Side-chain replacements in a nanobody against a reelin domain-containing protein

The target was a reelin domain-containing protein from Otophysi, with the sequence: MMPRHGGTEPQPNPAPYTIHPSSTTFQTGNPITVVIKGPDYRGVLLEARSGSDSKAIGTWQTPPSDTKFLACSGNQQGAITHANTNIKNNSTIYTWIPPATAKNVVFMATVAQQRTVFWVHVKSSTLTSGE

The starting nanobody, numbered sequentially along its chain, was: QVQLVESGGGLVQSGDSLRLSCTASGRISFIYNVGWYRQAPGKRRELVADIDSVGDTEYADSVKGRFTISRDNTKDTVYLQMNSLKPEDTAVYYCNAFTFRTGVSYWGKGTQVTVSS

This is the structural model for those sequences.
């Protein structure tokens, strides 16, 4: 393992994680469940974004074990992050509530296997607003 | 974008204490790691201490027991309490923050710490 002399950096190779929402369409107020599939992980920051907007949108429901809300863009339930370094895995389910104003949504995560082994910009496919 | 502003450096005598502060512009809760690094003239920049988003810390062996890193997310600030300072602690101290959302590292401009014997 190479020493890190210039600060902590993300892994340069493609992430071994994929983000799986329960549907590719959403309706305002109707929950979407989200699973991050891949190797076990200890760190996470998960949010939903609209288009190229850097603001997190929608609200997350009660975080699964070992995670907590992270306030984002003035929203106390705007993101989910790890609460500890316990293992999260394919059975960890995150629940998101779509807002009224979104048309296209991408889930985006940073996922850490270990303190210094993490990937950024893990993205879902685009979800579209439906009836 | 995150801006980091260090403060608290200065000239002190051996055995004195200093507290460095690193304040982030409004977004420290998205930062995975915040760390203090130092660089003495002619030497490579080295990790002094870091703290992650859940409060877990790591220290260089040369500062263990003397330095304490802490973070206050309500103030978007990370502190380095430096006790029992020695001349070999003389360096420019840099704050580094790694943001989880963008995967980008941000550096402060550095603050000079000079410890006279």
């Amino acid at each position: 393992m190479m020493p890190r002399h210039g600060g902590t950096e993300p892994q340069p190779n493609p992430a071994p994680y994929t983000i799986h929402p329960s549907s590719t369409t959403f309706q305002t107020g109707n929950p979407i469940t989200v699973v991050i599939k891949g190797p076990d992980y200890r760190g996470v920051l998960l949010e939903a974004r609209s288009g190229s907007d850097s603001k997190a949108i929608g609200t997350w429901q009660t975080p699964p074990s070992d995670t907590k809300f992270l306030a984002c863009s003035g929203n106390q339930q705007g993101a989910i992050t790890h609460a500890n370094t316990n293992i999260k895995n394919n059975s960890t389910i995150y629940t998101w509530i779509p807002p009224a104003t979104a048309k296209n949504v991408v889930f985006m995560a940073t996922v850490a296997q270990q303190r210094t082994v993490f990937w950024v910009h893990v993205k879902s496919s685009t979800l579209t607003s439906g009836e | 974008q995150v801006q980091l502003v260090e403060s608290g450096g200065g000239l002190v005598q051996s055995g004195d204490s200093l507290r460095l502060s690193c304040t982030a512009s409004g977004r420290i809760s998205f930062i995975y790691n915040v760390g203090w690094y130092r660089q003495a003239p002619g030497k490579r920049r080295e990790l002094v201490a870091d703290i992650d988003s859940v409060g877990d810390t790591e220290y260089a062996d040369s500062v263990k027991g003397r330095f304490t890193i802490s973070r206050d997310n309500t103030k978007d600030t990370v502190y380095l309490q430096m006790n029992s300072l020695k001349p070999e602690d003389t360096a420019v101290y840099y704050c580094n923050a790694f943001t989880f959302r963008t995967g980008v590292s941000y550096w402060g401009k550095g603050t000079q710490v000079t410890v006279s014997s």

All structures were computed rather than measured, as was every judgement of whether a change raised, lowered or preserved binding.

1. The replacement F100L, in the nanobody's CDR3, was predicted to weaken binding severely. The phenylalanine had rested against target V44, L45, H82 and T110, with a backbone hydrogen bond to T110. The leucine variant could not be placed with confidence, so its contacts offered no explanation. The starting design remained the template, the best design so far, on which each new step was built.

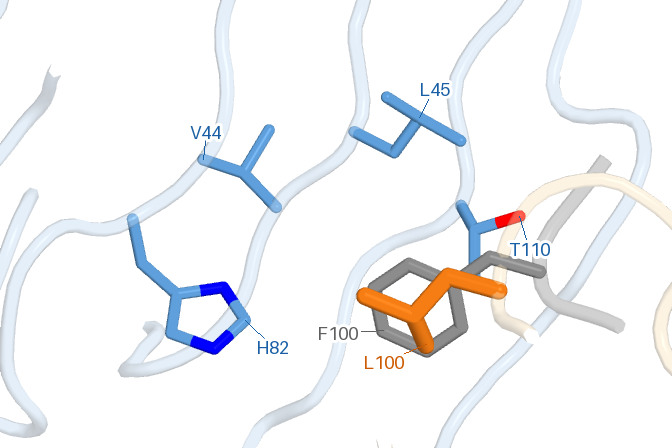
F100L beside target V44, L45, H82 and T110, with the old side chain gray, the new one orange and target residues blue. Only one of the repeated predictions is pictured each time, with dashes for its possible hydrogen bonds; only those that persist from model to model count as bonds in the text.

2. F98H, also in CDR3, was predicted to be highly deleterious and was discarded. F98 had packed against target T8 and F118. Histidine is smaller and more polar, and may have suited that surface poorly, although this variant also lacked a reliable binding orientation.

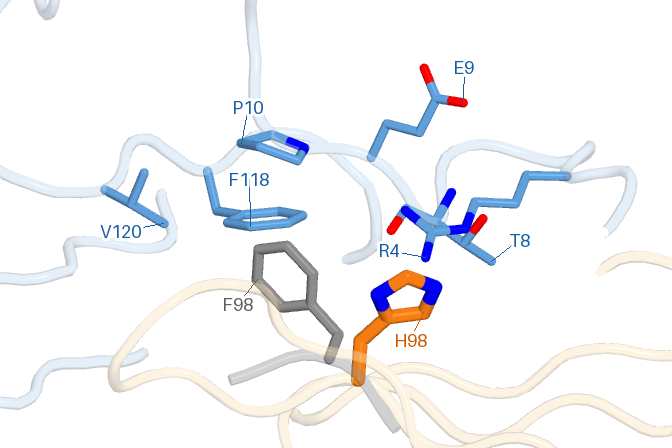
F98H near target T8, P10, F118 and V120.

3. With N33L, in CDR1, the modelled interface improved. A hydrogen bond to target T8 gave way to packing against the same residue, whose methyl group offers a nonpolar surface. Elsewhere, nanobody F30 reached target H82, and framework R45 and L47 formed backbone hydrogen bonds to target H5 and R4, respectively, while framework R44 lost its bond to H5. The gain may therefore have been partly indirect. This variant became the template.

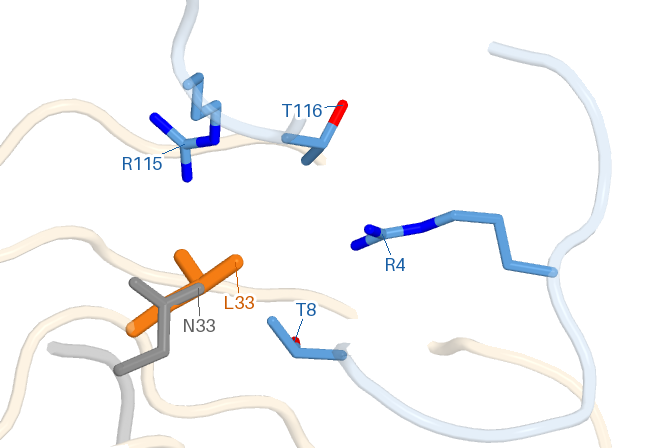
N33L among target R4, T8, R115 and T116.

4. D56E, in CDR2, was predicted to be neutral. The backbone hydrogen bond to target R115 persisted, and the longer side chain added a hydrogen bond to target T85. That extra contact brought no clear advantage, and the template kept D56.

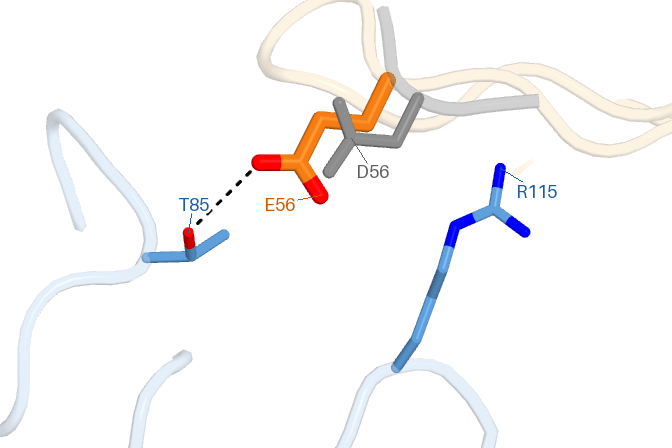
D56E with target T85 and R115.

5. The predicted effect of L33G was negative. Removing the side chain removed the packing on target T8, and nanobody F30, Y32 and R45 also lost contacts. New contacts from CDR3 to target T110 and A112 did not compensate. Leucine, which probably helped to seat its neighbors, was retained.

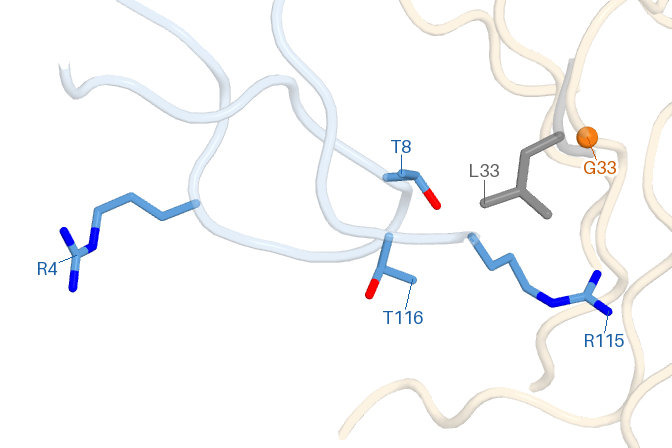
L33G near target R4, T8, R115 and T116.

6. Y32F/L33M/T102S was predicted to be harmful and was dropped. In CDR1, F32 still lay against target H82 and F118, but lost the tyrosine's packing on R115 and its hydrogen bond to that residue's backbone. M33 touched both T8 and R115, while CDR3 position 102 still only grazed target H121. The missing hydroxyl was a plausible cause, but the replacements were not separated.

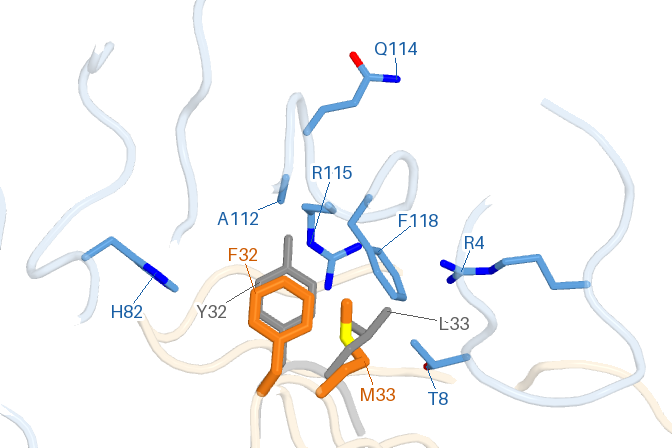
Y32F and L33M with target T8, H82, R115 and F118.

7. The modelled interface deteriorated with D56Q, so aspartate stayed. Like glutamate in step 4, glutamine bonded to target T85 and kept the backbone bond to R115, though nanobody V54 lost its packing on T85. Since these side chains are similar in size, the difference suggested that negative charge mattered near the positive R115.

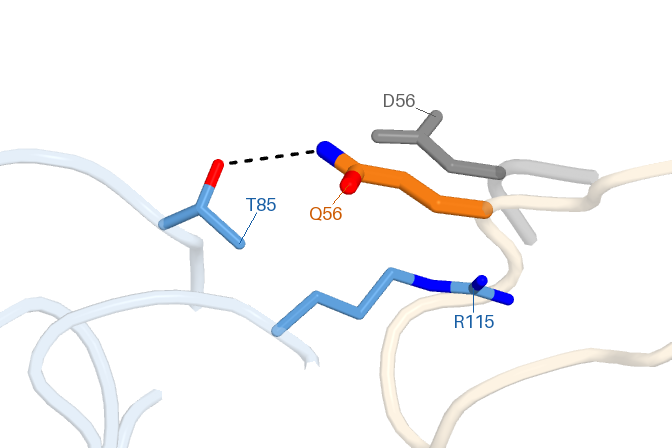
D56Q with target T85 and R115.

8. S53D, in CDR2, was predicted to strengthen binding and was carried forward. Aspartate preserved the serine's hydrogen bond to target H82 and also packed against it. A carboxylate is a good acceptor for a histidine ring NH, which may have outweighed the loss of packing between nanobody F30 and H82 and between nanobody V54 and target T85.

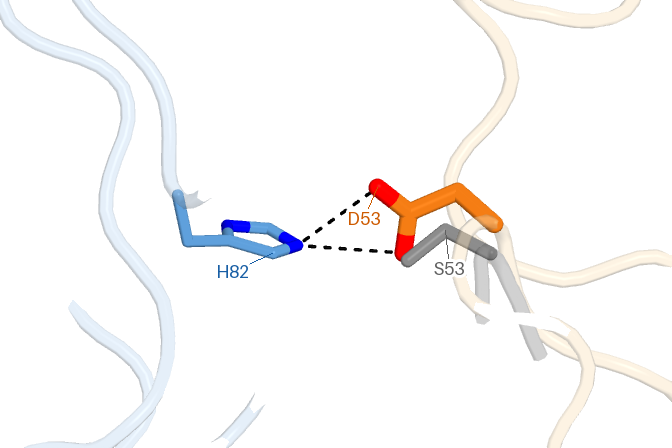
S53D beside target H82.

9. V54L/F98W/R101H had a strongly negative predicted effect and was not kept. In CDR2, L54 gained packing on target N84. In CDR3, W98 held target T8 and F118 but lost P10, and H101 gave up the arginine's salt bridge to target E47, its hydrogen bond to the backbone of target S54 and its close packing. The nanobody shifted, and its Y32 left target R115 and F118. No single replacement could be blamed.

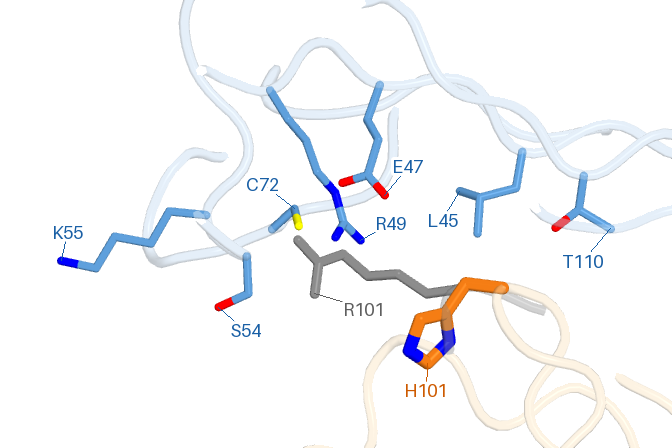
R101H near target L45, E47, R49, S54 and C72.

10. Y32F/L33N/D50E was predicted to weaken binding greatly, and the template was unchanged. F32 had no stable contact with the target, and N33 lost the leucine's packing on T8. In CDR2, D50 had formed salt bridges to target R4 and R115 and a backbone hydrogen bond to R115; E50 bridged and packed against R115 alone. Reversing step 3 probably contributed, but the share of each replacement was unknown.

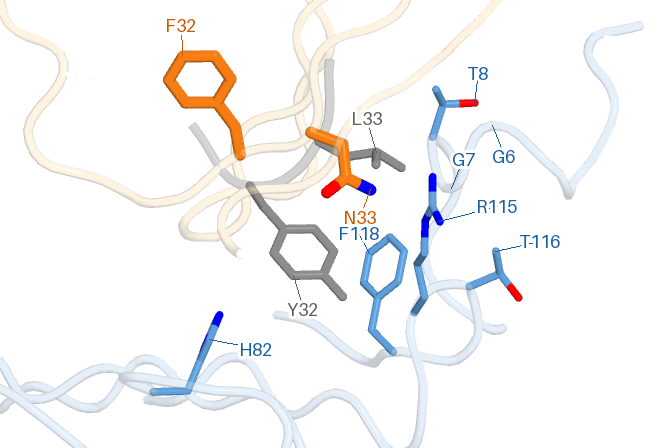
Y32F and L33N near target T8, H82, R115 and F118.

11. F98H, tried again on the current template, was predicted to be very harmful and was set aside. Phenylalanine had covered target T8, P10 and F118, whereas histidine held only T8. The nanobody moved, and its Y32, L33 and Y37 each lost some packing. Together with step 2, this suggested that a nonpolar ring at position 98 steadied the wider interface.

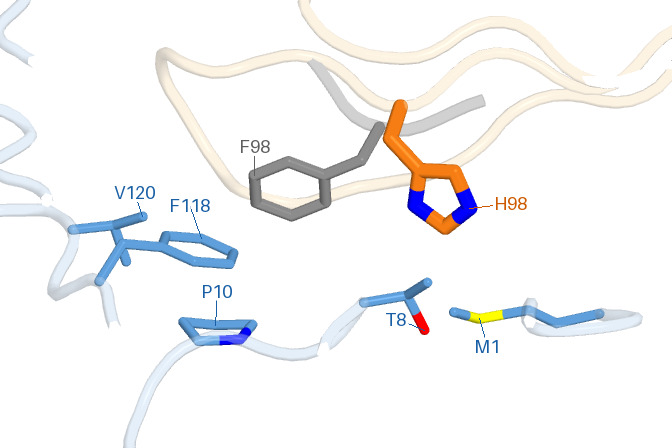
F98H with target T8, P10, F118 and V120.

12. T57I/T99D/T102S was predicted to be beneficial, and all three replacements entered the template. Position 57, in CDR2, still only brushed target R115, and position 99, in CDR3, made no lasting contact. S102 gained a backbone hydrogen bond to target H121. Nanobody F30 now packed against target L45, T81 and H82, while R101 lost its packing on target E47 but kept the salt bridge. A subtle resettling of the loops was possible, but the contacts did not show which replacement was responsible.

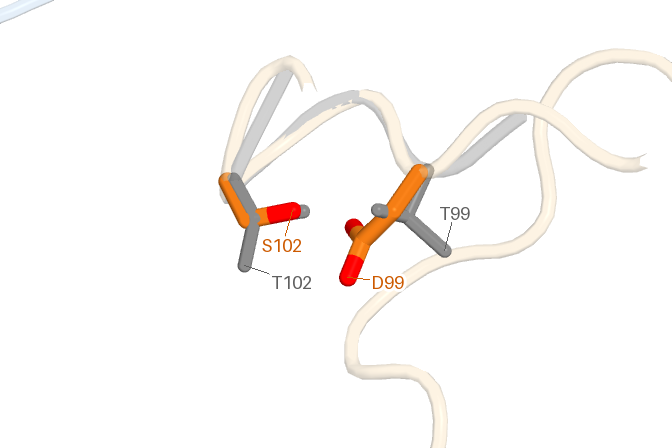
T102S and T99D, with no target residue close enough to be drawn.

13. A repeat of D56E left the modelled interface about as good as before. This time glutamate added a salt bridge to target R115 alongside the backbone bond, and nanobody D52 packed against that arginine. R115 already had acidic partners, so another may have added little. D56 was kept.

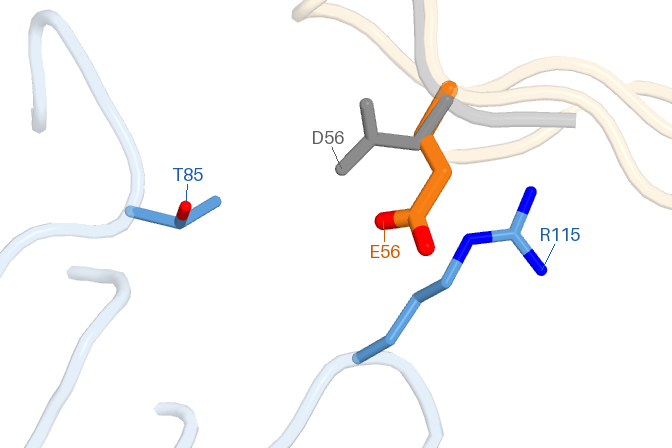
D56E beside target T85 and R115.

14. For R101Y, in CDR3, the predicted effect was negative. Tyrosine maintained the packing on target L45 and C72 and avoided placing a positive charge near target R49. However, the salt bridge to target E47 became a hydrogen bond with packing, the bond to the backbone of target S54 disappeared, and nanobody S102 lost its bond to target H121. Arginine's polar contacts apparently outweighed the nearby repulsion, and it was retained.

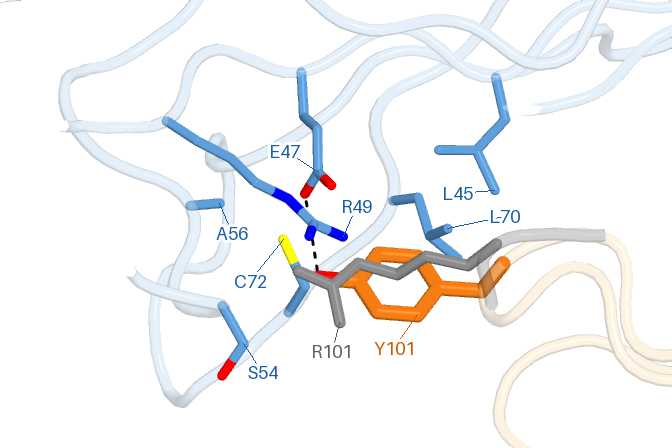
R101Y among target L45, E47, R49, S54 and C72.

15. F30P, in CDR1, was predicted to be deleterious and was not adopted. Phenylalanine had spanned target L45, L70, T81 and H82, while proline reached only the leucines. Its compact ring was probably too small to cover the patch, and may also have constrained the loop.

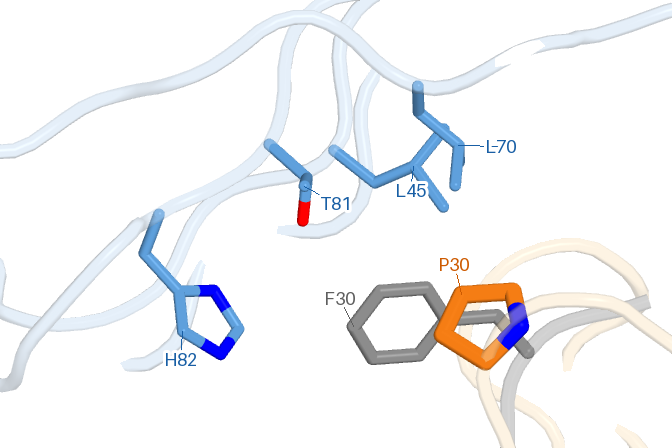
F30P against target L45, L70, T81 and H82.

16. G103T, in CDR3, was predicted to be helpful. Glycine had scarcely reached target V120, whereas threonine packed against V120 and H121 and hydrogen-bonded to H121. Its methyl and hydroxyl groups seemed well matched to this mixed surface, even though nanobody S102 lost its own bond to H121 and F100 lost packing on target A112. The template now included T103.

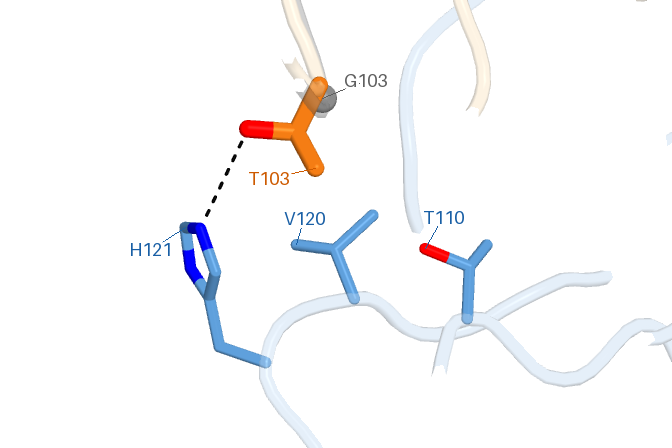
G103T near target T110, V120 and H121.

17. With F30G, the modelled interface deteriorated sharply. Glycine made no sustained contact with the patch around target L45, L70, T81 and H82. Nanobody I31 moved onto L70, but Y32 lost its hold on target H82 and R115. The larger penalty than with proline suggested that bulk here also supported the rest of CDR1. F30 stayed.

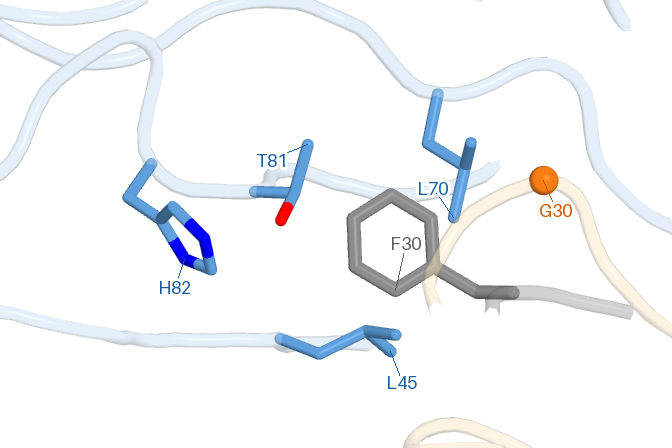
F30G near target L45, L70, T81 and H82.

18. F100Q was predicted to weaken binding substantially and was discarded. Glutamine kept the backbone hydrogen bond to target T110 but packed only on L45, where phenylalanine had also covered V44, H82, T110 and F118. Nanobody F30 and N96 lost contacts too. Since nonpolar leucine had also fared badly in step 1, the site probably needed the ring's size and flat shape as well as its hydrophobicity.

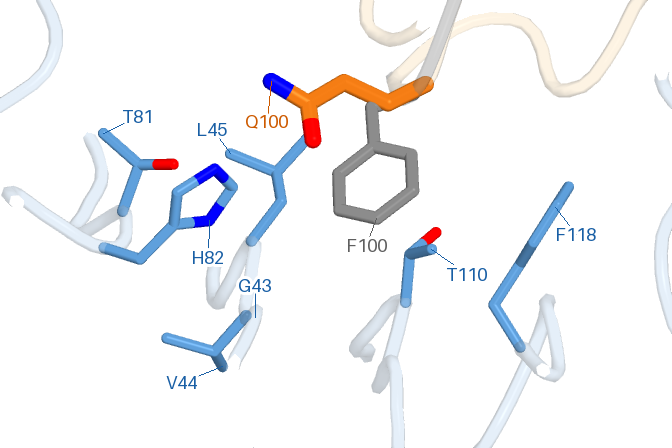
F100Q among target V44, L45, H82, T110 and F118.

The best design overall was the template from step 16, carrying N33L/S53D/T57I/T99D/T102S/G103T. Its interface was modelled with confidence, and it was predicted to bind far better than the starting nanobody. Its sequence was: QVQLVESGGGLVQSGDSLRLSCTASGRISFIYLVGWYRQAPGKRRELVADIDDVGDIEYADSVKGRFTISRDNTKDTVYLQMNSLKPEDTAVYYCNAFDFRSTVSYWGKGTQVTVSS

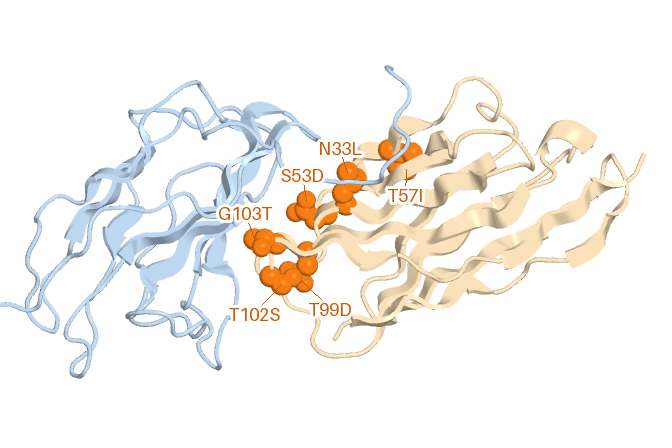
The final complex, with the target pale blue, the nanobody pale orange and side chains that differ from the start shown as orange spheres.

Above all, the predictions favored a binder with well-placed aromatic rings: F100 against target V44, L45, H82, T110 and F118; F98 against T8, P10, F118 and V120; and F30 against L45, L70, T81 and H82. Nonpolar leucine suited binder position 33, beside target T8. Tyrosine at 32 bonded to the backbone of target R115, although its importance was never tested alone.

Around these rings, the predictions favored complementary polar groups. The acidic CDR2 residues D50, D52, D56 and E58 gathered around target R115, with either aspartate or glutamate acceptable at 56. Aspartate at 53 suited target H82, arginine at 101 suited target E47, and threonine at 103 suited target V120 and H121. The framework also held the target's N-terminal stretch from R4 to G7. The changes to avoid, by these predictions, were smaller or more polar residues at binder positions 30, 98 and 100, glycine at 33, and loss of charge at 56 or 101.